The surface covered by this nanobody lies on a fibronectin type-III domain-containing protein. It comprises an exposed β-strand, the hydrophobic side chains beside it, and the nearby N-terminal segment.

Target sequence: MPAPDLEIVAGTTFGFEVTWEDGSGTQTPIDISGCAVRFQVRTGTDKLLVDCSTENGCIEVTDPATGIIAVQVKPEQTRGHYPSQWEGADYELRVYFPSGDVYSILRGRAKLLRGAIHD

Starting nanobody: QVQLVESGGGLVQPGGSLRLSCAASGFISGLDSMGWYRQAPGKQRELVARFDFDGGTHYADSVKGRFTISGDNAKNTVYLQMNSLKPEDTAVYYCNAVILLRGDTNIHIIYWGQGTQVTVSS

Backbone model:
């Protein structure tokens, strides 16, 4: 199942939650206690458009034992952007374990929309 | 993009009824379930009812027998029929939609609506 495209309206709050489970048998939540999480949007030329992490407050792990990750892209991260800057843009969500293991758990296309209101 | 539009909230007297609806716009690949949650002032958001598109329904004990959730798969819409409303049902009601990505691990992506106010008072 491919991940859905994300469509973000420039200069607005955009958020979603993610949970991560073992896919075999019992569907047990993956314990992400002590993990860092990062969500980025980049163009195919490696230009960084959005940078969210547990360190900068845009990502909260609200229940680490059950693996709930709340991502909130803040308005200032996309304010002033326009759709052509986002051509070929992809998003990725990564989880970084204290062990040094790093998992890419969500990847897809990202698109920018503009509303009638410009800040 | 998944967008959720809630409607049907309002002011009603105790014992009255309301019907909430929540439509997910567009075709949504991987839509697993939709549900209703509520949040009263000073309280945490709590589950009210959930509709699993390939399973059954689930209700919070406080609403069981009074509320009924139903779904229309063709329209990606769920409805919450709320009967015998009590003042303690007063809250902002939020719809959510869960997309399931299956693989070696499973990823749930959860989108929330903006909420609709339900007020039960005389």
């Amino acid at each position: 199942m491919p991940a859905p495209d994300l469509e973000i309206v420039a200069g607005t709050t955009f958020g979603f939650e993610v949970t991560w489970e073992d896919g075999s048998g019992t569907q047990t939540p993956i314990d992400i206690s002590g993990c860092a999480v990062r969500f980025q949007v980049r163009t195919g030329t490696d230009k960084l458009l959005v940078d969210c992490s547990t360190e900068n407050g845009c990502i909260e792990v609200t229940d680490p034992a059950t693996g709930i990750i709340a991502v909130q892209v803040k308005p200032e991260q996309t304010r002033g952007h326009y759709p052509s800057q986002w051509e070929g843009a992809d998003y990725e969500l990564r989880v970084y374990f204290p062990s040094g293991d790093v998992y890419s758990i969500l990847r897809g296309r990202a698109k920018l929309l503009r509303g009638a209101i410009h800040d | 993009q998944v967008q959720l539009v809630e409607s049907g909230g309002g002011l009603v007297q105790p014992g009255g009824s309301l019907r909430l609806s929540c439509a997910a716009s567009g075709f949504i690949s991987g839509l697993d379930s939709m549900g209703w949650y509520r949040q009263a002032p000073g309280k945490q958001r709590e589950l009210v009812a959930r509709f699993d598109f390939d399973g059954g329904t689930h209700y919070a004990d406080s609403v069981k027998g009074r509320f009924t959730i139903s779904g229309d798969n063709a329209k990606n819409t769920v409805y919450l029929q709320m009967n015998s409303l009590k003042p303690e049902d007063t809250a902002v009601y939020y719809c959510n939609a869960v997309i399931l990505l299956r693989g070696d691990t499973n990823i749930h992506i959860i989108y929330w609506g903006q909420g609709t106010q339900v007020t039960v008072s005389s």

Every structure and outcome described here is a computed prediction, and none comes from an experiment. Residues are numbered sequentially along each chain, without an antibody numbering scheme.

The binder's CDR3 loop runs alongside the target strand, its residues 104, 106, 108 and 110 forming backbone hydrogen bonds with target Gly23, Glu21, Thr19 and Glu17, respectively. Substitutions are always in the binder, and each mutant is compared with the parent sequence, the best design up to that point.

Changing Thr105 to Asp in CDR3 is predicted to improve binding. Threonine hydrogen-bonds to target Trp20 and packs against both that residue and Ile30. Aspartate gives up Ile30 but keeps both interactions with Trp20, where its carboxylate may be the better hydrogen-bond acceptor. This mutant becomes the parent sequence.

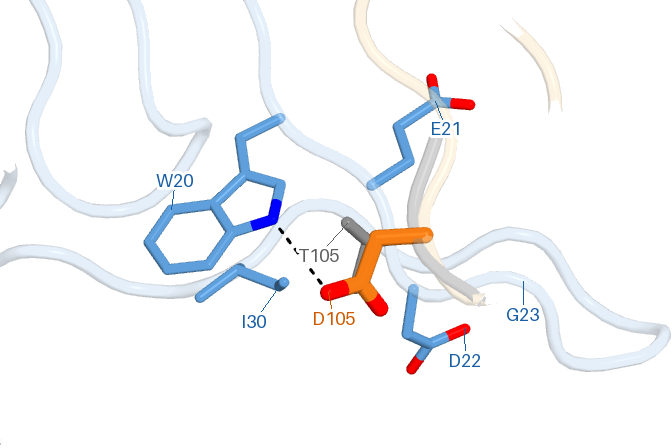
Thr105 (gray) to Asp (orange), with target residues, including Trp20 and Ile30, in blue. In every panel, a dashed line is a polar contact in that particular model; a bond that most other predictions lack is treated as absent in the text.

Asp105 to Asn with Asn106 to Arg is expected to reduce affinity. Asn105 preserves the Trp20 contacts, while Arg106 adds a salt bridge to target Glu21 and touches Gly23 and Gln27. These gains may not repay the loss of the carboxylate or the cost of immobilizing a long side chain. Both substitutions are discarded.

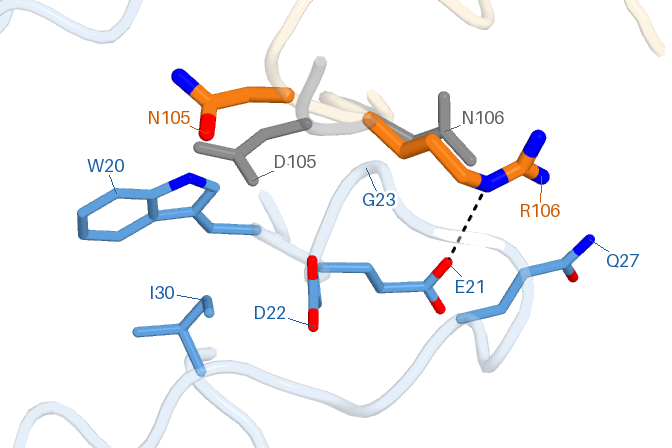
Asp105 to Asn and Asn106 to Arg, near target Trp20, Glu21 and Gln27.

Pairing Ile99 to Lys with Ile109 to Val, both in CDR3, is predicted to impair binding. Lys99 reaches target Pro4, where isoleucine had no stable contact. Ile109 lies against target Pro4, Phe16 and Leu106, and the shorter valine loses Phe16, perhaps leaving this hydrophobic patch underfilled. The parent sequence stands.

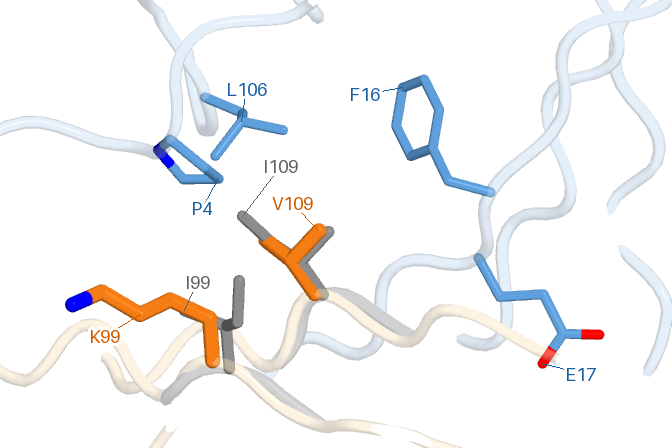
Ile99 to Lys and Ile109 to Val, with target Pro4, Phe16 and Leu106.

With His108 to Thr and Ile110 to Tyr, affinity is expected to fall. Both positions keep their backbone hydrogen bonds, and Tyr110 extends from target Glu17 onto Thr19. Thr108, however, lacks histidine's side-chain hydrogen bond to Thr19 and its packing on Glu21. Either change could be responsible, and neither is kept.

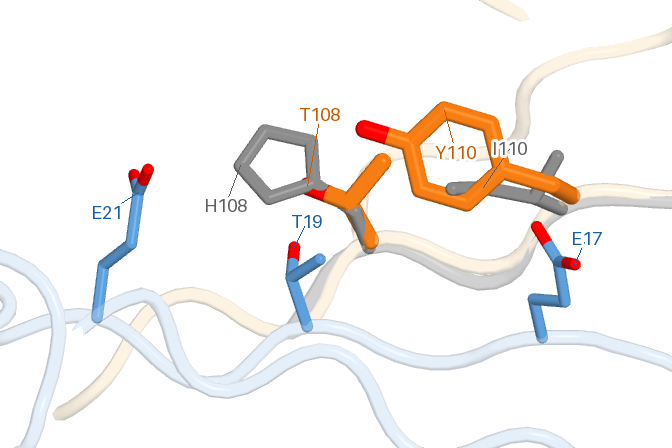
His108 to Thr and Ile110 to Tyr, opposite target Glu17, Thr19 and Glu21.

Phe27 to Asn in CDR1, together with Gly103 to Asp in CDR3, is predicted to impair binding severely. Asn27 only grazes target Pro4 and Asp5, and position 103 loses its faint contact with Gly23. The hydrogen bonds from binder Asp104 to target Gly23 and binder Asp105 to target Trp20 also disappear, suggesting a displaced loop. The pair is rejected.

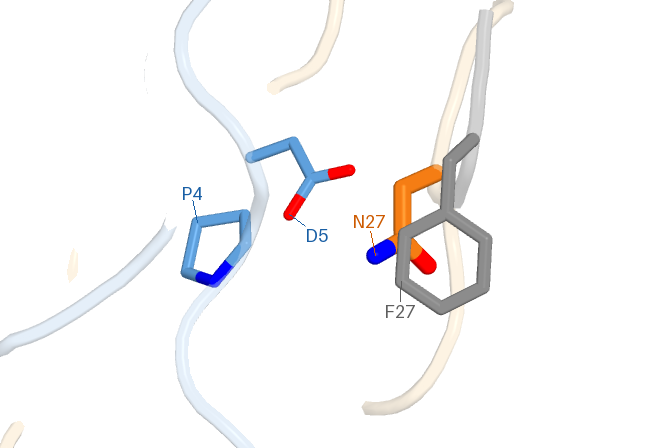
Phe27 to Asn, beside target Pro4 and Asp5.

Gly30 to Pro in CDR1, combined with Ile110 to Thr, is expected to enhance affinity. Pro30 loses a glancing contact with target Met1. Thr110 keeps its backbone bond to Glu17 but stops packing against it, while binder Trp112 now packs there and His108 settles against target Thr19. Proline may stiffen CDR1, and threonine suits an exposed strand, but their contributions cannot be separated. Both enter the parent sequence.

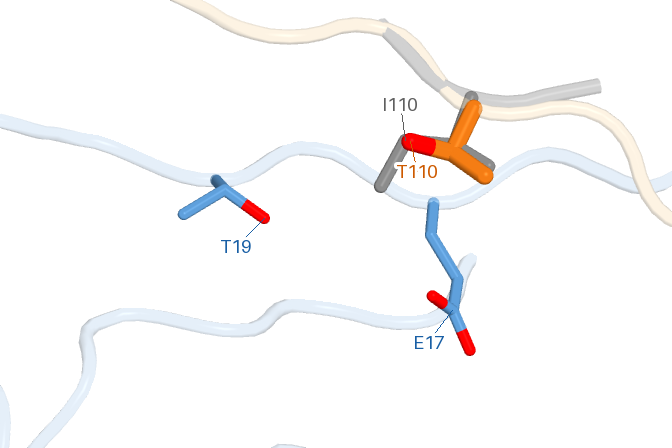
Ile110 to Thr, opposite target Glu17 and Thr19.

Binding is predicted to weaken with Ser29 to Val in CDR1 and Leu101 to Phe in CDR3. Position 29 loses a marginal contact with target Pro4. Phe101 adds Met1 and Pro2 to leucine's contacts with Ala3 and Pro4, but binder Ile99, which by now touches Pro4, loses that contact. The ring may disturb neighboring packing, and the mutant is set aside.

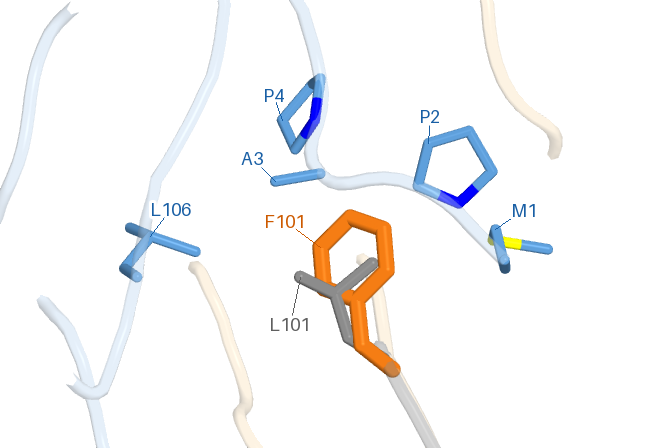
Leu101 to Phe, against target Met1 through Pro4.

Asn106 to Asp alone is expected to leave affinity about the same. The backbone bond to target Glu21 survives despite the like charges now close together, suggesting that this position works mainly through its main chain. Asparagine stays.

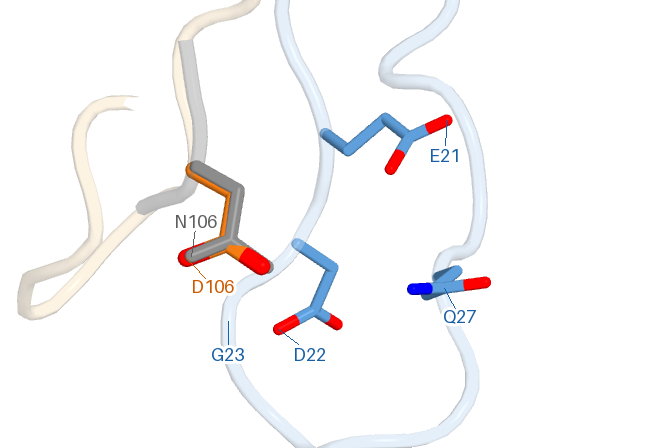
Asn106 to Asp, near target Glu21.

Leu101 to Trp with Thr110 to Ile is predicted to impair binding. Tryptophan hydrogen-bonds to the backbone of target Met1 and touches Pro2, Ala3 and Leu106, but leaves Pro4. Ile110 regains its packing on Glu17, while binder His108 loses its packing on Thr19. The bulky ring, the reversal at 110, or both may be at fault, and neither is retained.

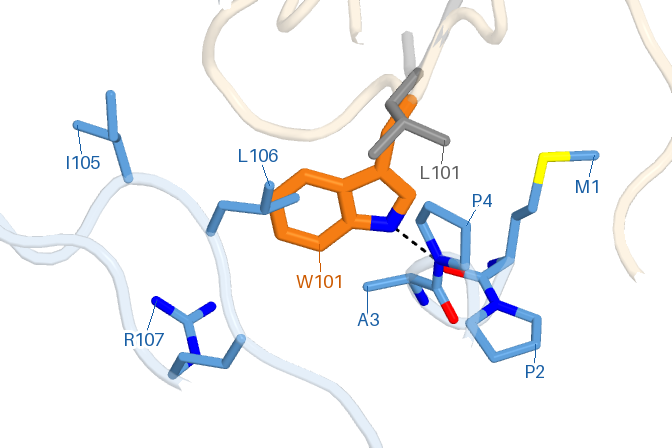
Leu101 to Trp, with target Met1, Pro2, Ala3, Pro4 and Leu106.

Ile28 to Lys in CDR1, together with His108 to Leu, is predicted to improve binding. Position 28 exchanges packing on target Asp5 for a salt bridge with Glu7, although it also approaches target Lys111. Leu108 keeps the backbone bond to Thr19 and the packing on Glu21, but loses histidine's packing on Thr19 and hydrogen bond to Glu21. Binder Pro30 now touches target Met1. The salt bridge is a plausible but unproven source of the gain, and both substitutions are carried forward.

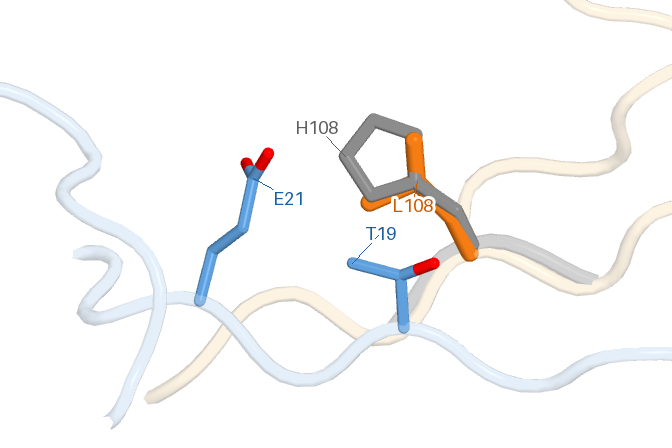
His108 to Leu, opposite target Thr19 and Glu21.

Little change in affinity is expected from Ser29 to Asp with Asp104 to Leu. Asp29 rests more fully on target Pro4 than serine did. Leu104 makes the same backbone bond to Gly23 as aspartate, so the side chain here seems to matter little. The parent sequence is unchanged.

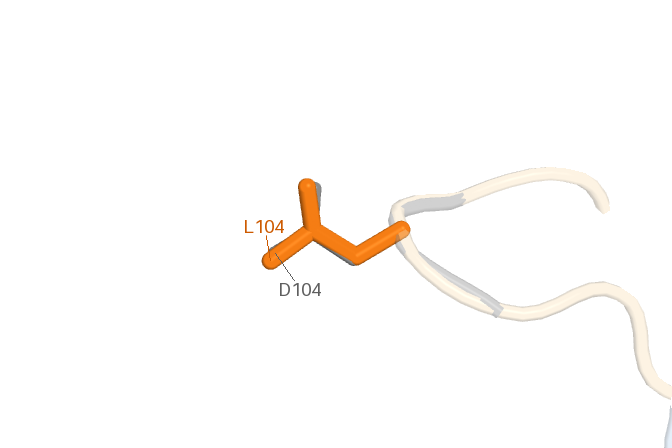
Asp104 to Leu, with no target residue close enough to be drawn.

Asp105 to Leu with Asn106 to His is expected to reduce affinity sharply. Leucine still packs on target Trp20 and removes a like charge near Asp22, but its side chain cannot hydrogen-bond. His106 keeps the backbone bond to Glu21 and adds contacts with Gly23 and Gln27. The missing bond to Trp20 is a likely cost, though histidine may contribute. Both are dropped.

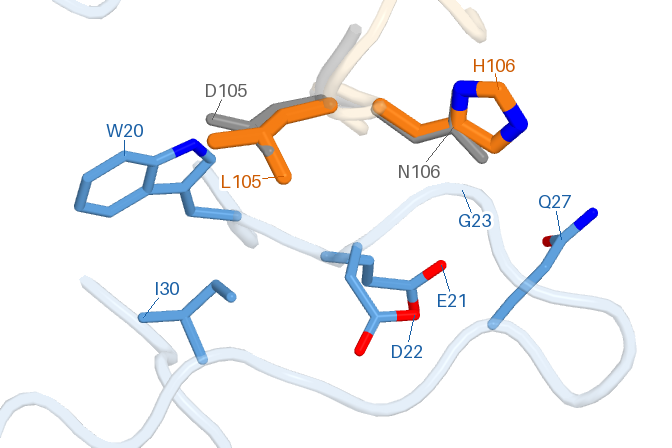
Asp105 to Leu and Asn106 to His, near target Trp20, Gly23 and Gln27.

On its own, Tyr111 to Leu at the end of CDR3 is predicted to impair binding greatly. Both side chains touch target Phe16, but leucine lacks a broad aromatic face. Binder Gln1 also loses its hydrogen bond to target Glu7, and Pro30 leaves Met1, so tyrosine may help position the surrounding interface. It is retained.

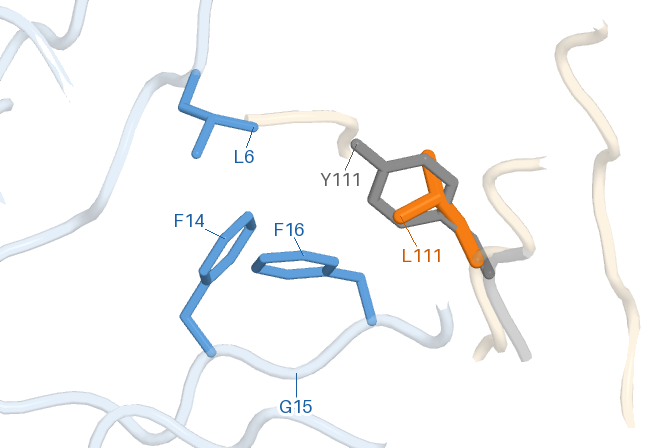
Tyr111 to Leu, beside target Phe16.

Lower affinity is expected when Pro30 to Ala accompanies Ile107 to Phe. Alanine loses the contact with target Met1. Ile107 lies against target Trp20 and Ile105, and phenylalanine additionally reaches Val18 and Leu106. The ring may crowd this site, or CDR1 may loosen without proline. Neither substitution is adopted.

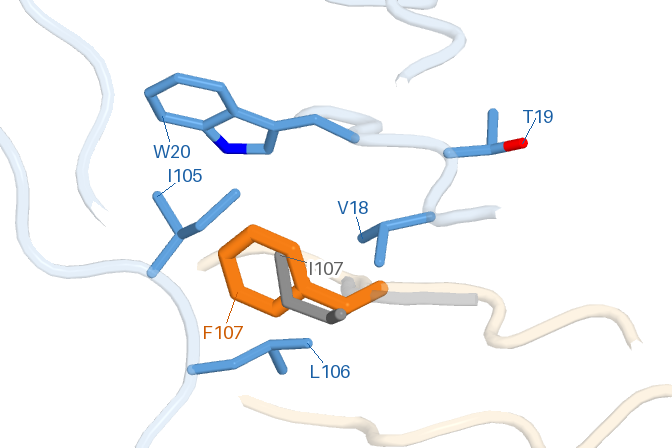
Ile107 to Phe, among target Val18, Trp20, Ile105 and Leu106.

Gly103 to Ser with Ile109 to Leu is predicted to impair binding. Serine loses glycine's light touch on target Gly23. Leucine keeps target Pro4 and Leu106 but trades Phe16 for Val18, a reminder that side chains of equal volume can pack differently. The parent sequence is kept.

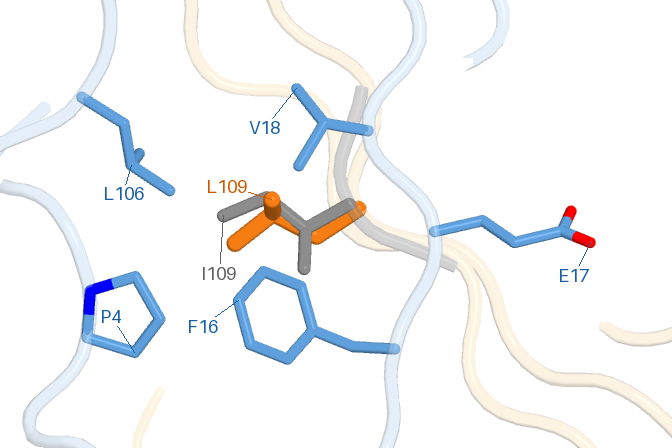
Ile109 to Leu, with target Pro4, Phe16, Val18 and Leu106.

A large loss of affinity is expected for Ile109 to Phe alone. The ring keeps target Pro4, Phe16 and Leu106 and adds Leu6, so lost contacts do not explain the result. The site probably accommodates isoleucine's shape better than a rigid ring, and isoleucine remains.

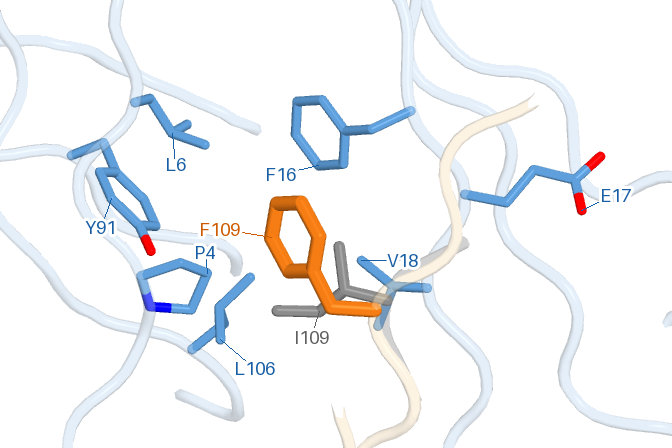
Ile109 to Phe, among target Pro4, Leu6, Phe16 and Leu106.

Gly103 to Leu with Leu108 to Val is predicted to impair binding markedly. Leu103 makes no stable target contact, Val108 packs on target Thr19 instead of Glu21, and binder Pro30 loses Met1. Every replacement of Gly103 accompanies weaker predicted binding, hinting that the loop needs glycine's backbone freedom, although none is tested alone. This pair is not kept.

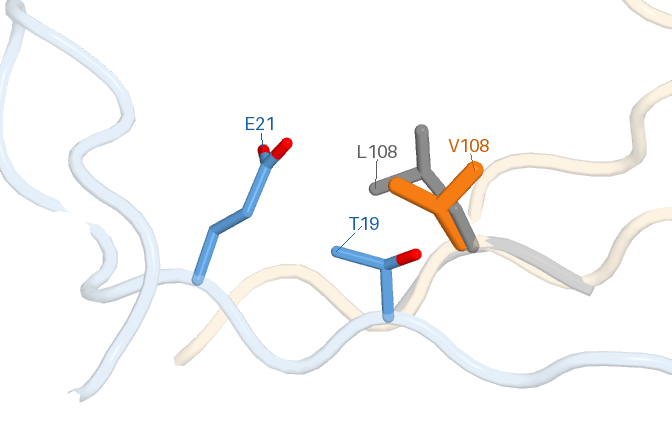
Leu108 to Val, opposite target Thr19 and Glu21.

The best design overall carries Ile28 to Lys, Gly30 to Pro, Thr105 to Asp, His108 to Leu and Ile110 to Thr. It is predicted to bind far better than the starting nanobody, and its interface is modelled with confidence.

Final sequence: QVQLVESGGGLVQPGGSLRLSCAASGFKSPLDSMGWYRQAPGKQRELVARFDFDGGTHYADSVKGRFTISGDNAKNTVYLQMNSLKPEDTAVYYCNAVILLRGDDNILITYWGQGTQVTVSS

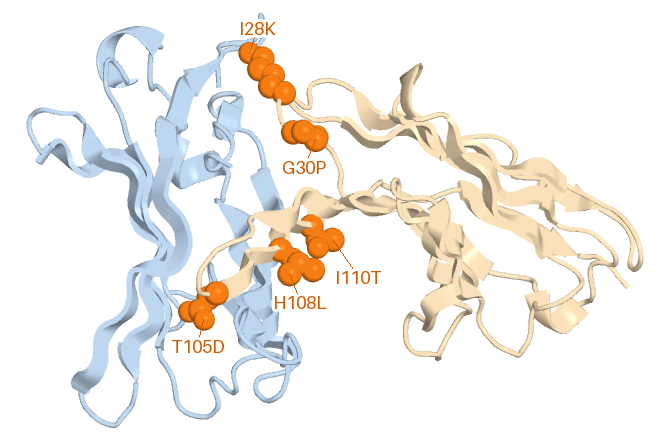
The final complex, with the target in pale blue, the binder in pale orange and the side chains that differ from the start as orange spheres.

Against this target, the predictions favor a CDR3 that pairs its backbone with the stretch from Glu17 to Gly23. The clearest side-chain preferences are binder Asp105 as a hydrogen-bond acceptor at target Trp20, Ile109 fitted among target Pro4, Phe16 and Leu106, and aromatic Tyr111 against target Phe16. Paired substitutions give less certain support to aliphatic residues at binder positions 101 and 107, glycine at 103, leucine at 108, a small polar threonine at 110, proline at 30, and a positive charge at 28 facing target Glu7. Binder position 104 appears tolerant, and 106 accepts either asparagine or aspartate.

The predictions disfavor aromatic rings at binder positions 101, 107 and 109, and the loss of the hydrogen bond at 105 or the ring at 111. On this surface, a side chain that touches more of the target is often predicted to bind less well than one that fits its site.